Side-chain changes in a minibinder modelled against a winged helix-turn-helix regulator

The target was a winged helix-turn-helix transcriptional regulator from an Acidobacteriota bacterium, possibly a single domain of the full protein.

Target sequence: MRQHRLDELFKAVSDPTRLRLLNLLRLGSICVCELHAVLRISQPTASRHLAALRHAGLVEDCRSGNRIIYSLVASGTPQIEGLFELLDKCCPQDEVMREDLVRLKEAVRNGTCRLDPYPPGREYPDLENASLAEGTL

The site was mostly helical and spanned two stretches of the target. One included Leu6, Asp7, Phe10, Lys11 and Ser14, and the other Gln79, Leu83, Leu86, Lys89, Cys90 and Asp94. The 65-residue binder met it mainly through its first and second helices.

Starting binder: MSFEEYAIKFLEQMIKMAEKSKNPEEMLKAIRSLMHMLLGNAPELLKEVDKIIDKAEKKVKEKKQ

Predicted structure:
Amino acid sequence: MRQHRLDELFKAVSDPTRLRLLNLLRLGSICVCELHAVLRISQPTASRHLAALRHAGLVEDCRSGNRIIYSLVASGTPQIEGLFELLDKCCPQDEVMREDLVRLKEAVRNGTCRLDPYPPGREYPDLENASLAEGTL
Amino acid sequence: MSFEEYAIKFLEQMIKMAEKSKNPEEMLKAIRSLMHMLLGNAPELLKEVDKIIDKAEKKVKEKKQ
Repeated sequence: MRQHRLDELFKAVSDPTRLRLLNLLRLGSICVCELHAVLRISQPTASRHLAALRHAGLVEDCRSGNRIIYSLVASGTPQIEGLFELLDKCCPQDEVMREDLVRLKEAVRNGTCRLDPYPPGREYPDLENASLAEGTL
Repeated sequence: MSFEEYAIKFLEQMIKMAEKSKNPEEMLKAIRSLMHMLLGNAPELLKEVDKIIDKAEKKVKEKKQ
């Protein structure tokens, strides 16, 4: 795990696009190629934001063939876990964030996006609900 | 941009989301809890954070009535 500093955390999350990326990643692991399409931003833009989130210790990436798959960090500091819990409470209430989730769910349903739910027992209790929500569509 | 400025910018983004939410009072309470956990070693910044959240809570209560 990267060590975390609060100034890097606040810098990373003080950008609306980065909050939208975190919101999508609450539901599970997603390739950058699909994240950018859901948010309707260019892939280079999405990659730059995801790199900033990774540098801040909020997301991690994994290569799967030619794809780079991003996820929220599995075991964050209490500060990171508190942030993710707050986002889970607030993001579904926001109109833009809801629209992003609708597009994500539609893309998953029609096969244009692969969402890999987080395993049970991750340290993000609301992410467990997000994993189960995939099964309730 | 300074640490304090980033923290306030984040707070303002979260308050904007909370004010549009179904349960804005509950969301503002959660935001306050998080900011206090994050800024425990920055009491002067927490005073400003509390003033901002207090203002938002007042605004929400006046609209509800």

All structures and outcomes here were computed, with no affinity measurement behind them. Each candidate was made from the running best, initially the starting binder, and compared with it. Mutations always refer to the binder.

The first candidate combined Phe3→Ile and Tyr6→Ser in helix 1. Phe3 had packed against target Leu6, Asp7 and Phe10, and Tyr6 against target Phe10 and Lys11. The pair ranked worse, and the complex could not be modelled with confidence. Losing both rings may have weakened the cover over target Phe10, but neither mutation could be singled out.

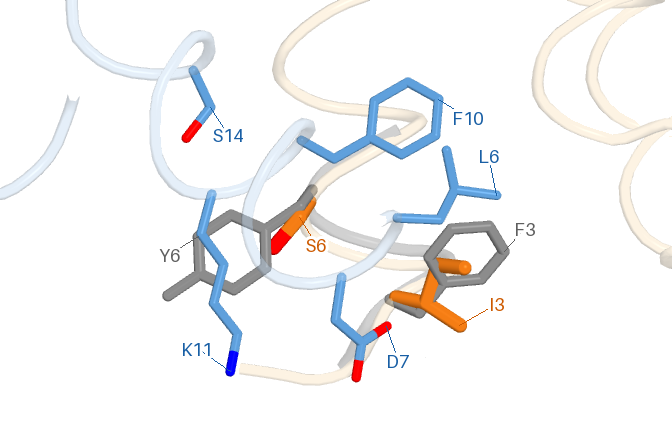
Phe3→Ile and Tyr6→Ser near target Leu6, Asp7, Phe10, Lys11 and Ser14, with old side chains gray, new ones orange and target residues blue. Only one of the repeated predictions is pictured each time, with dashes for its possible hydrogen bonds; the text counts only contacts that most of the models share.

Ala7→Trp enlarged a helix 1 residue that lay against target Phe10. This candidate came out behind in the prediction and had no reliable placement. The indole was probably too large for a space occupied by a methyl group.

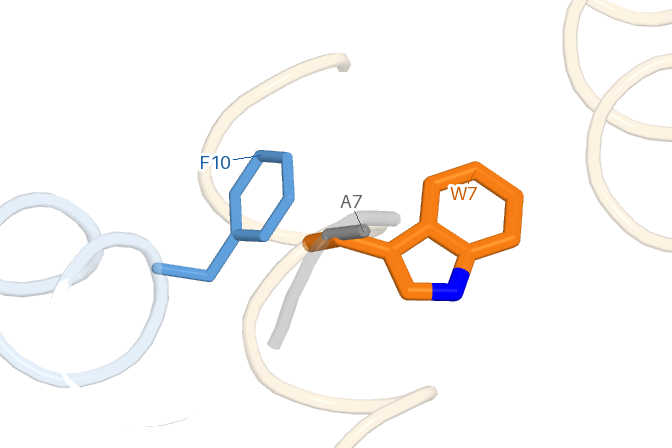
Ala7→Trp beside target Phe10.

In helix 2, Met37→Leu replaced a side chain that only grazed target Pro78, Gln79 and Gly82. The candidate ranked far better and became the running best. Leu37 settled against target Gln79, and binder Met27 gained contact with target Gln93. Leucine suits helices and is less flexible than methionine, but these modest contact changes did not explain so large a gain.

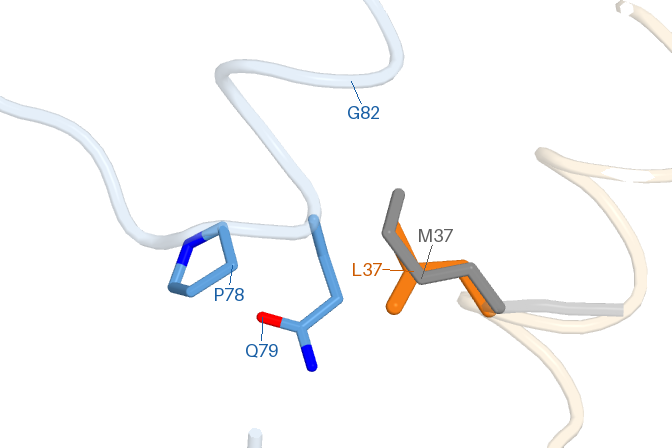
Met37→Leu with target Pro78, Gln79 and Gly82.

Tyr6→Gln removed the ring that now rested on target Phe10, Lys11 and Ser14. Predicted binding was far worse, and no confident arrangement emerged. A flexible amide presumably could not replace the broad aromatic face.

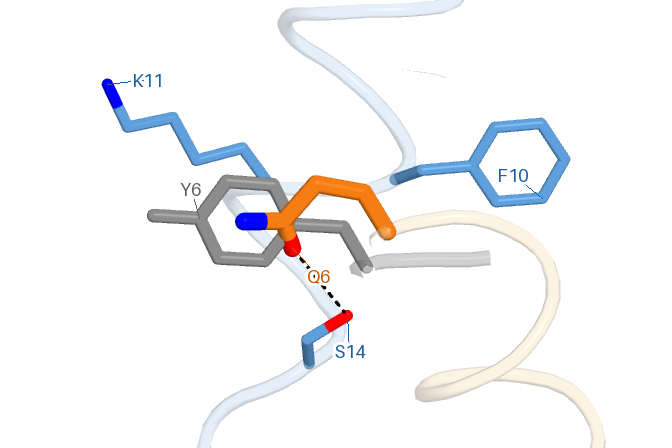
Tyr6→Gln with target Phe10, Lys11 and Ser14.

Ile31→Glu put an acid in helix 2 where isoleucine had touched target Leu86. It ranked worse. Glu31 still reached that leucine, while binder Gln13 lost contact with target Leu19. Holding a carboxylate against a nonpolar side chain likely carried a desolvation cost.

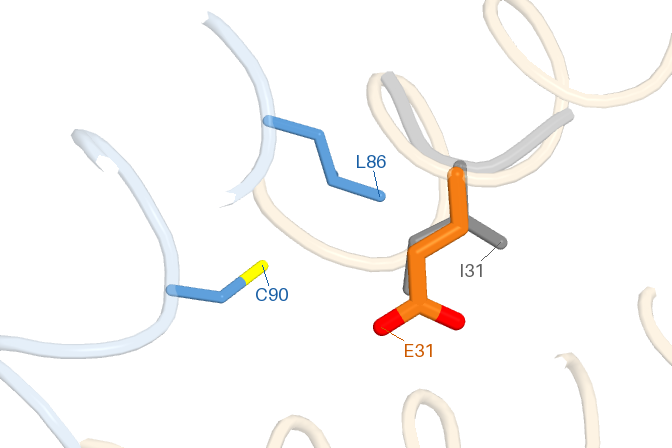
Ile31→Glu near target Leu86 and Cys90.

Tyr6→Lys offered a positive charge in place of the ring contacting target Phe10, Lys11 and Ser14. This candidate fell far behind in the prediction, with its position on the target uncertain. Lost ring packing was again a plausible cause, perhaps compounded by repulsion from target Lys11.

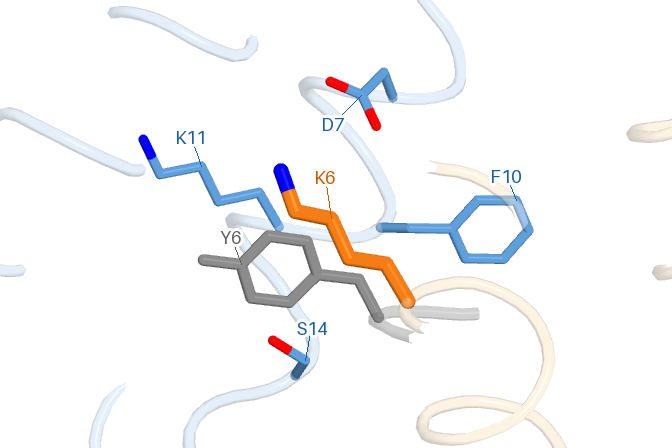
Tyr6→Lys with target Asp7, Phe10, Lys11 and Ser14.

Tyr6→Arg set a flat, charged guanidinium group at the same position, where tyrosine met target Phe10, Lys11 and Ser14. It was predicted to bind far worse. Arg6 formed a salt bridge with target Asp7 and still touched target Phe10 and Lys11, but not Ser14. Binder Phe10, Gln13 and Met27 also lost contact with target Ser14, Leu19 and Gln93, respectively. The ion pair apparently could not compensate for the missing ring.

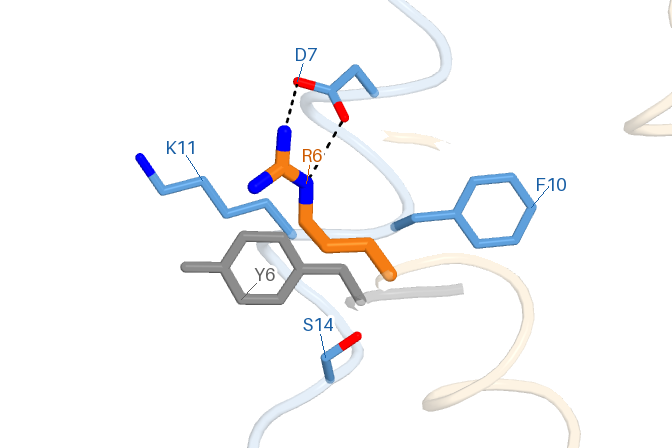
Tyr6→Arg with target Asp7, Phe10, Lys11 and Ser14.

Phe3→Met exchanged the ring lying on target Leu6, Asp7 and Phe10 for a flexible nonpolar chain. The mutation came out ahead in the prediction and was carried forward. Met3 kept the same partners, so the contacts alone did not explain the gain, although methionine may have conformed to them more easily.

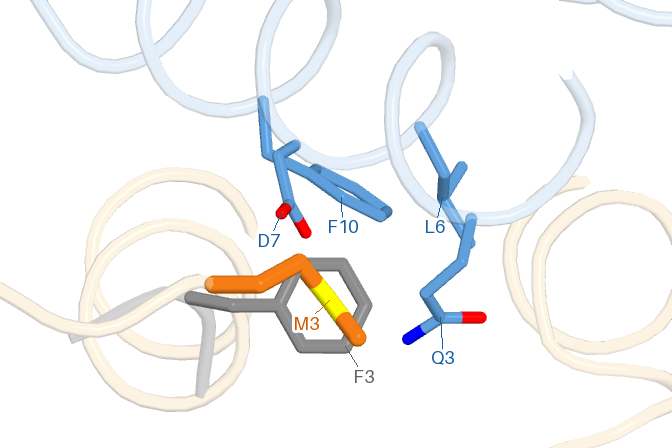
Phe3→Met with target Gln3, Leu6, Asp7 and Phe10.

Ala7→Leu added aliphatic bulk where alanine touched target Phe10. The candidate ranked far worse. Leu7 kept that contact, but binder Met35 lost its own with the same ring. Together with the tryptophan result, this suggested a tight space in which larger residues disturbed the surrounding packing.

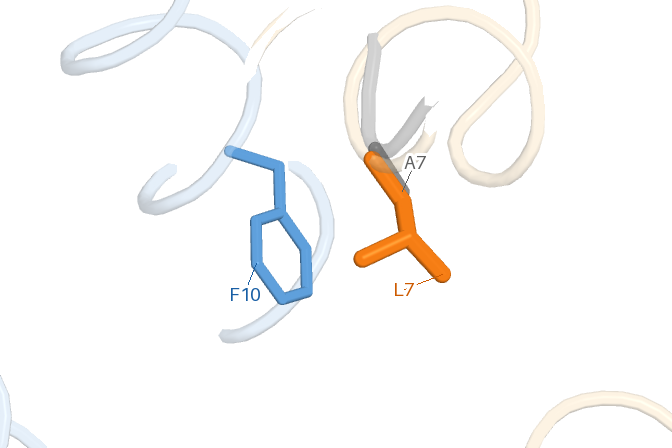
Ala7→Leu beside target Phe10.

Met3→Glu introduced an acid where methionine covered target Leu6, Asp7 and Phe10. The prediction put it far behind. Glu3 touched only target Asp7, so the nonpolar packing was gone and like charges sat together, both probably unfavorable.

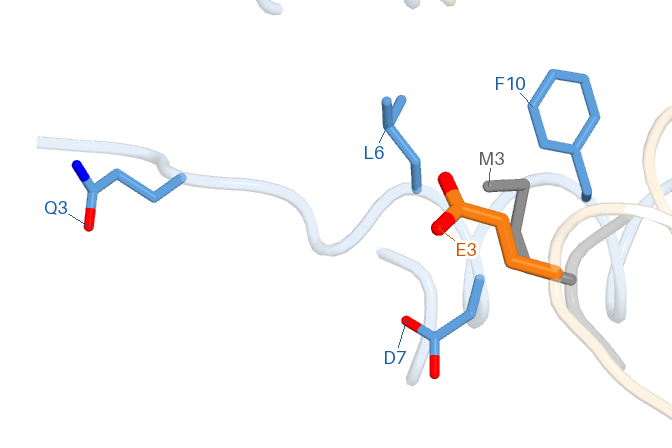
Met3→Glu with target Gln3, Leu6, Asp7 and Phe10.

Farther along helix 1, Met17→Lys altered a residue packed against target Cys90, Cys91 and Asp94. The candidate was predicted to bind worse. Lys17 made a salt bridge with target Asp94 but left both cysteines, while binder Phe10 and Gln13 lost contact with target Ser14 and Pro16, respectively. The nonpolar packing seemed to be worth more than the charge pair.

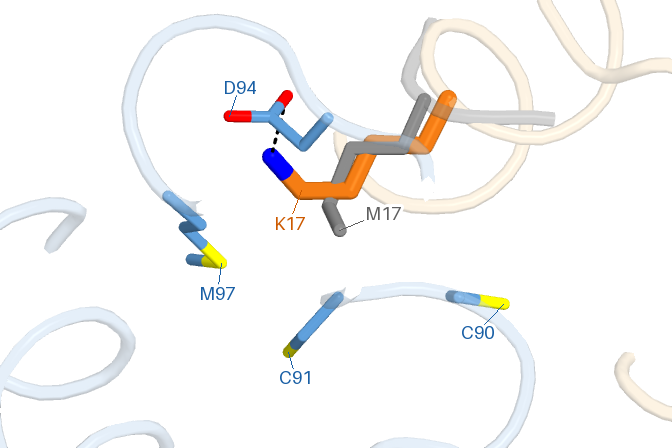
Met17→Lys with target Cys90, Cys91, Asp94 and Met97.

Leu39→Met changed a loop residue just past helix 2 that rested on target Phe10. It ranked far worse. Met39 still met the ring, and the contacts offered no explanation. Leucine's branched shape may have mattered more than hydrophobicity alone.

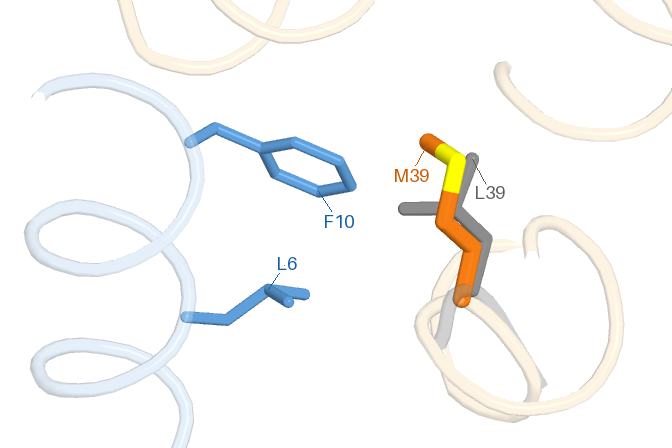
Leu39→Met near target Leu6 and Phe10.

The next candidate paired Lys9→Thr in helix 1 with Ala30→Leu in helix 2, where the old residues touched target Ser14 and Lys89, respectively. It ranked better, and both mutations entered the running best. Each position kept its partner. Binder Tyr6 gained contact with target Ser14, and binder Met14 with target Leu87, while binder Phe10, Gln13 and Met17 lost target Ser14, Pro16 and Cys91, respectively. Leucine may have covered more of the lysine's hydrocarbon stem, but the contributions of the two mutations were not separated.

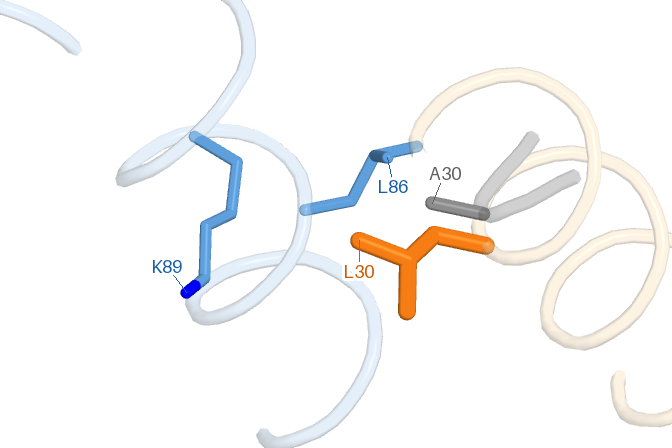
Ala30→Leu with target Leu86 and Lys89.

Met27→Leu shortened a helix 2 side chain that reached target Lys89, Cys90 and Gln93. Predicted binding improved, and the mutation was kept. Leu27 touched only target Lys89, so broader contact was not the reason. A compact, less flexible residue may have fitted this position with less strain.

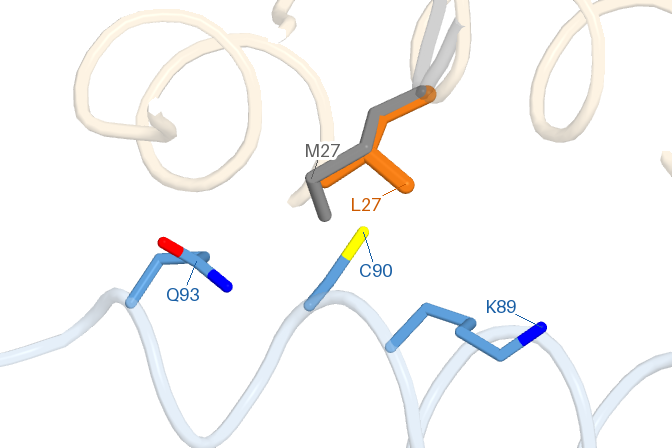
Met27→Leu with target Lys89, Cys90 and Gln93.

Thr9→Ser removed a methyl group from the residue packed on target Ser14. The ranking was essentially unchanged, and threonine stayed. Ser9 only brushed the target serine, suggesting that this contact contributed little.

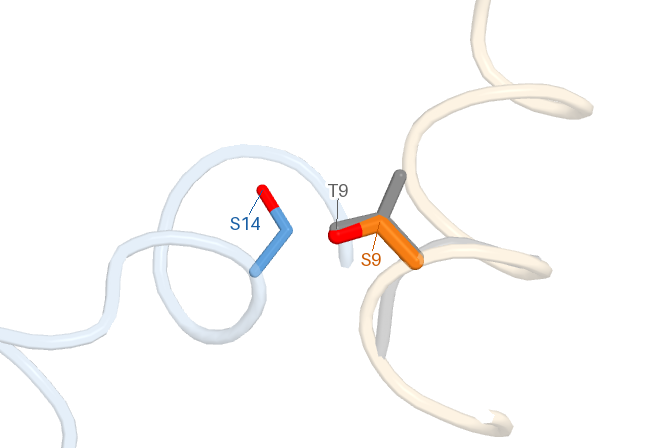
Thr9→Ser beside target Ser14.

Leu27→Phe placed a ring where leucine lay against target Lys89. This came out far behind in the prediction. Phe27 contacted target Cys90 instead, while binder Gln13 gained packing on target Ser14 and binder Met14 lost target Leu87. The rigid ring may have pushed the binder into a poorer fit.

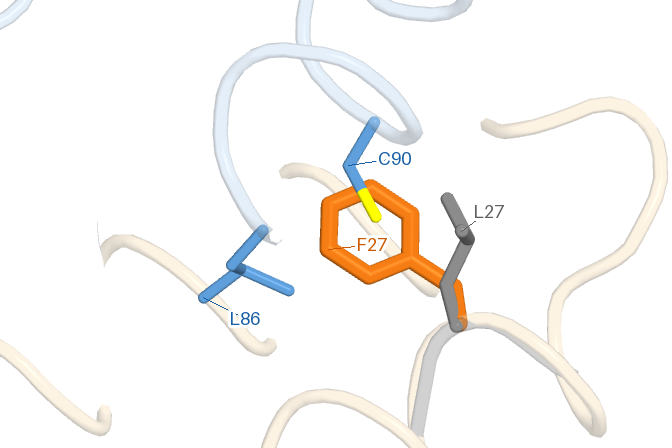
Leu27→Phe near target Leu86 and Cys90, with the old binder laid onto the new pose.

Leu37→Glu put a charge at the position packed against target Gln79. The candidate ranked about level, and leucine was retained. Glu37 made only marginal contact with the glutamine. The position was probably exposed enough to tolerate an acid, and the earlier gain there may have owed more to removing methionine than to leucine's packing.

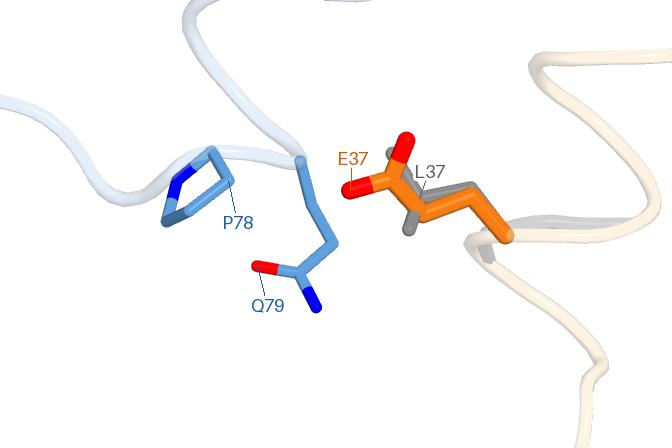
Leu37→Glu with target Pro78 and Gln79.

Ala7→Arg and Leu27→Tyr together enlarged residues that touched target Phe10 and Lys89, respectively. The combination was predicted to bind far worse. Arg7 stayed on target Phe10 and formed a salt bridge with target Asp7. Tyr27 packed on target Lys89, Cys90 and Gln93, with hydrogen bonds to the Lys89 backbone and to Gln93. Despite some added packing elsewhere, binder Met3, Met14 and Leu38 lost target Phe10, Leu87 and Leu9, respectively. Bulk had already been penalized at each position, so either mutation or both could have been responsible.

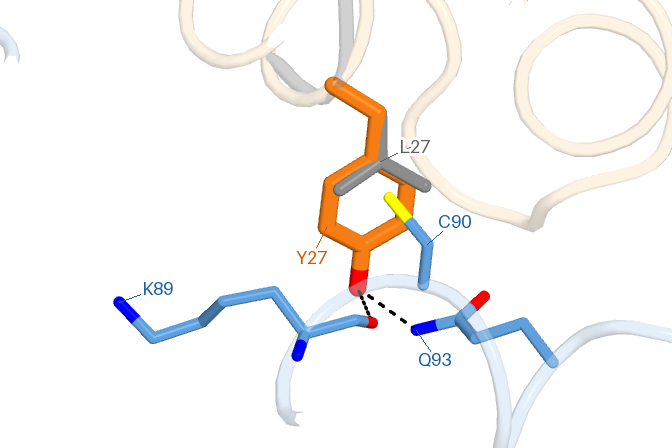
Leu27→Tyr with target Lys89, Cys90 and Gln93, with the old binder laid onto the new pose.

Phe10→Gln was combined with Asn41→Ser. Binder Phe10 had packed from helix 1 against target Phe10, Val13 and Leu83, whereas Asn41, in a loop, scarcely reached target Met1. The candidate ranked far worse and yielded no dependable model of the complex. Loss of the ring from a nonpolar patch was the likelier cause, though it was not tested alone.

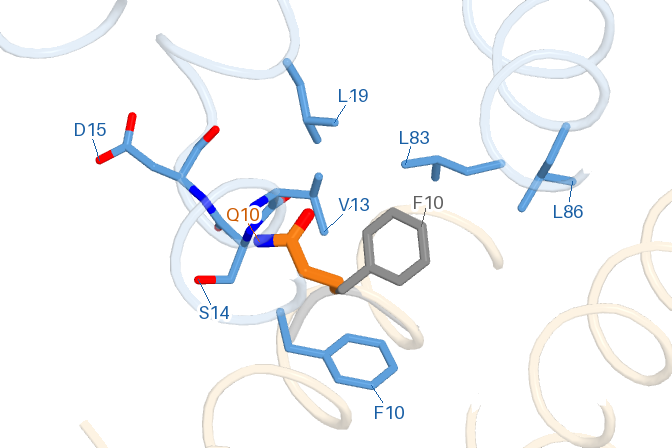
Phe10→Gln near target Phe10, Val13, Ser14, Asp15, Leu19, Leu83 and Leu86, with the variant laid onto the earlier design's pose.

The overall best design carried Phe3→Met, Lys9→Thr, Met27→Leu, Ala30→Leu and Met37→Leu. It ranked far better than the start, and its interface was predicted with confidence.

Final binder: MSMEEYAITFLEQMIKMAEKSKNPEELLKLIRSLMHLLLGNAPELLKEVDKIIDKAEKKVKEKKQ

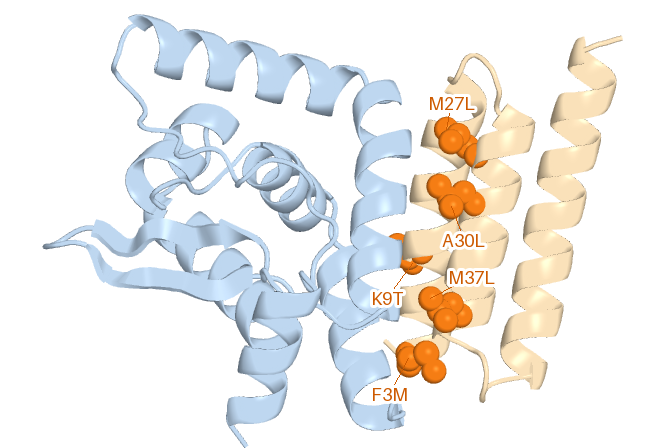
The whole final complex, with the target pale blue, the binder pale orange and side chains that differ from the start as orange spheres.

The predictions favored close nonpolar packing around target Phe10, which was met by binder Met3, Tyr6, Ala7, Phe10, Met35, Leu38 and Leu39. The preferred side chains were a flexible hydrophobe at position 3, tyrosine at 6, a small residue at 7, leucine at 39 and probably an aromatic ring at 10. Binder Gln13 added a hydrogen bond to the backbone of target Ser14, though it was never varied.

Along the target's second stretch, binder Met14, Ile31 and Leu34 covered target Leu86, binder Met17 lay on target Cys90, and binder Leu27 and Leu30 flanked target Lys89. The predictions favored uncharged hydrophobes at 17 and 31 and a compact aliphatic residue at 27, while position 9 tolerated serine and position 37 glutamate. They argued against bulk at 7, rings at 27, acids at 3 and 31, and trading snug packing for a salt bridge, since every candidate that gained one with target Asp7 or Asp94 ranked worse.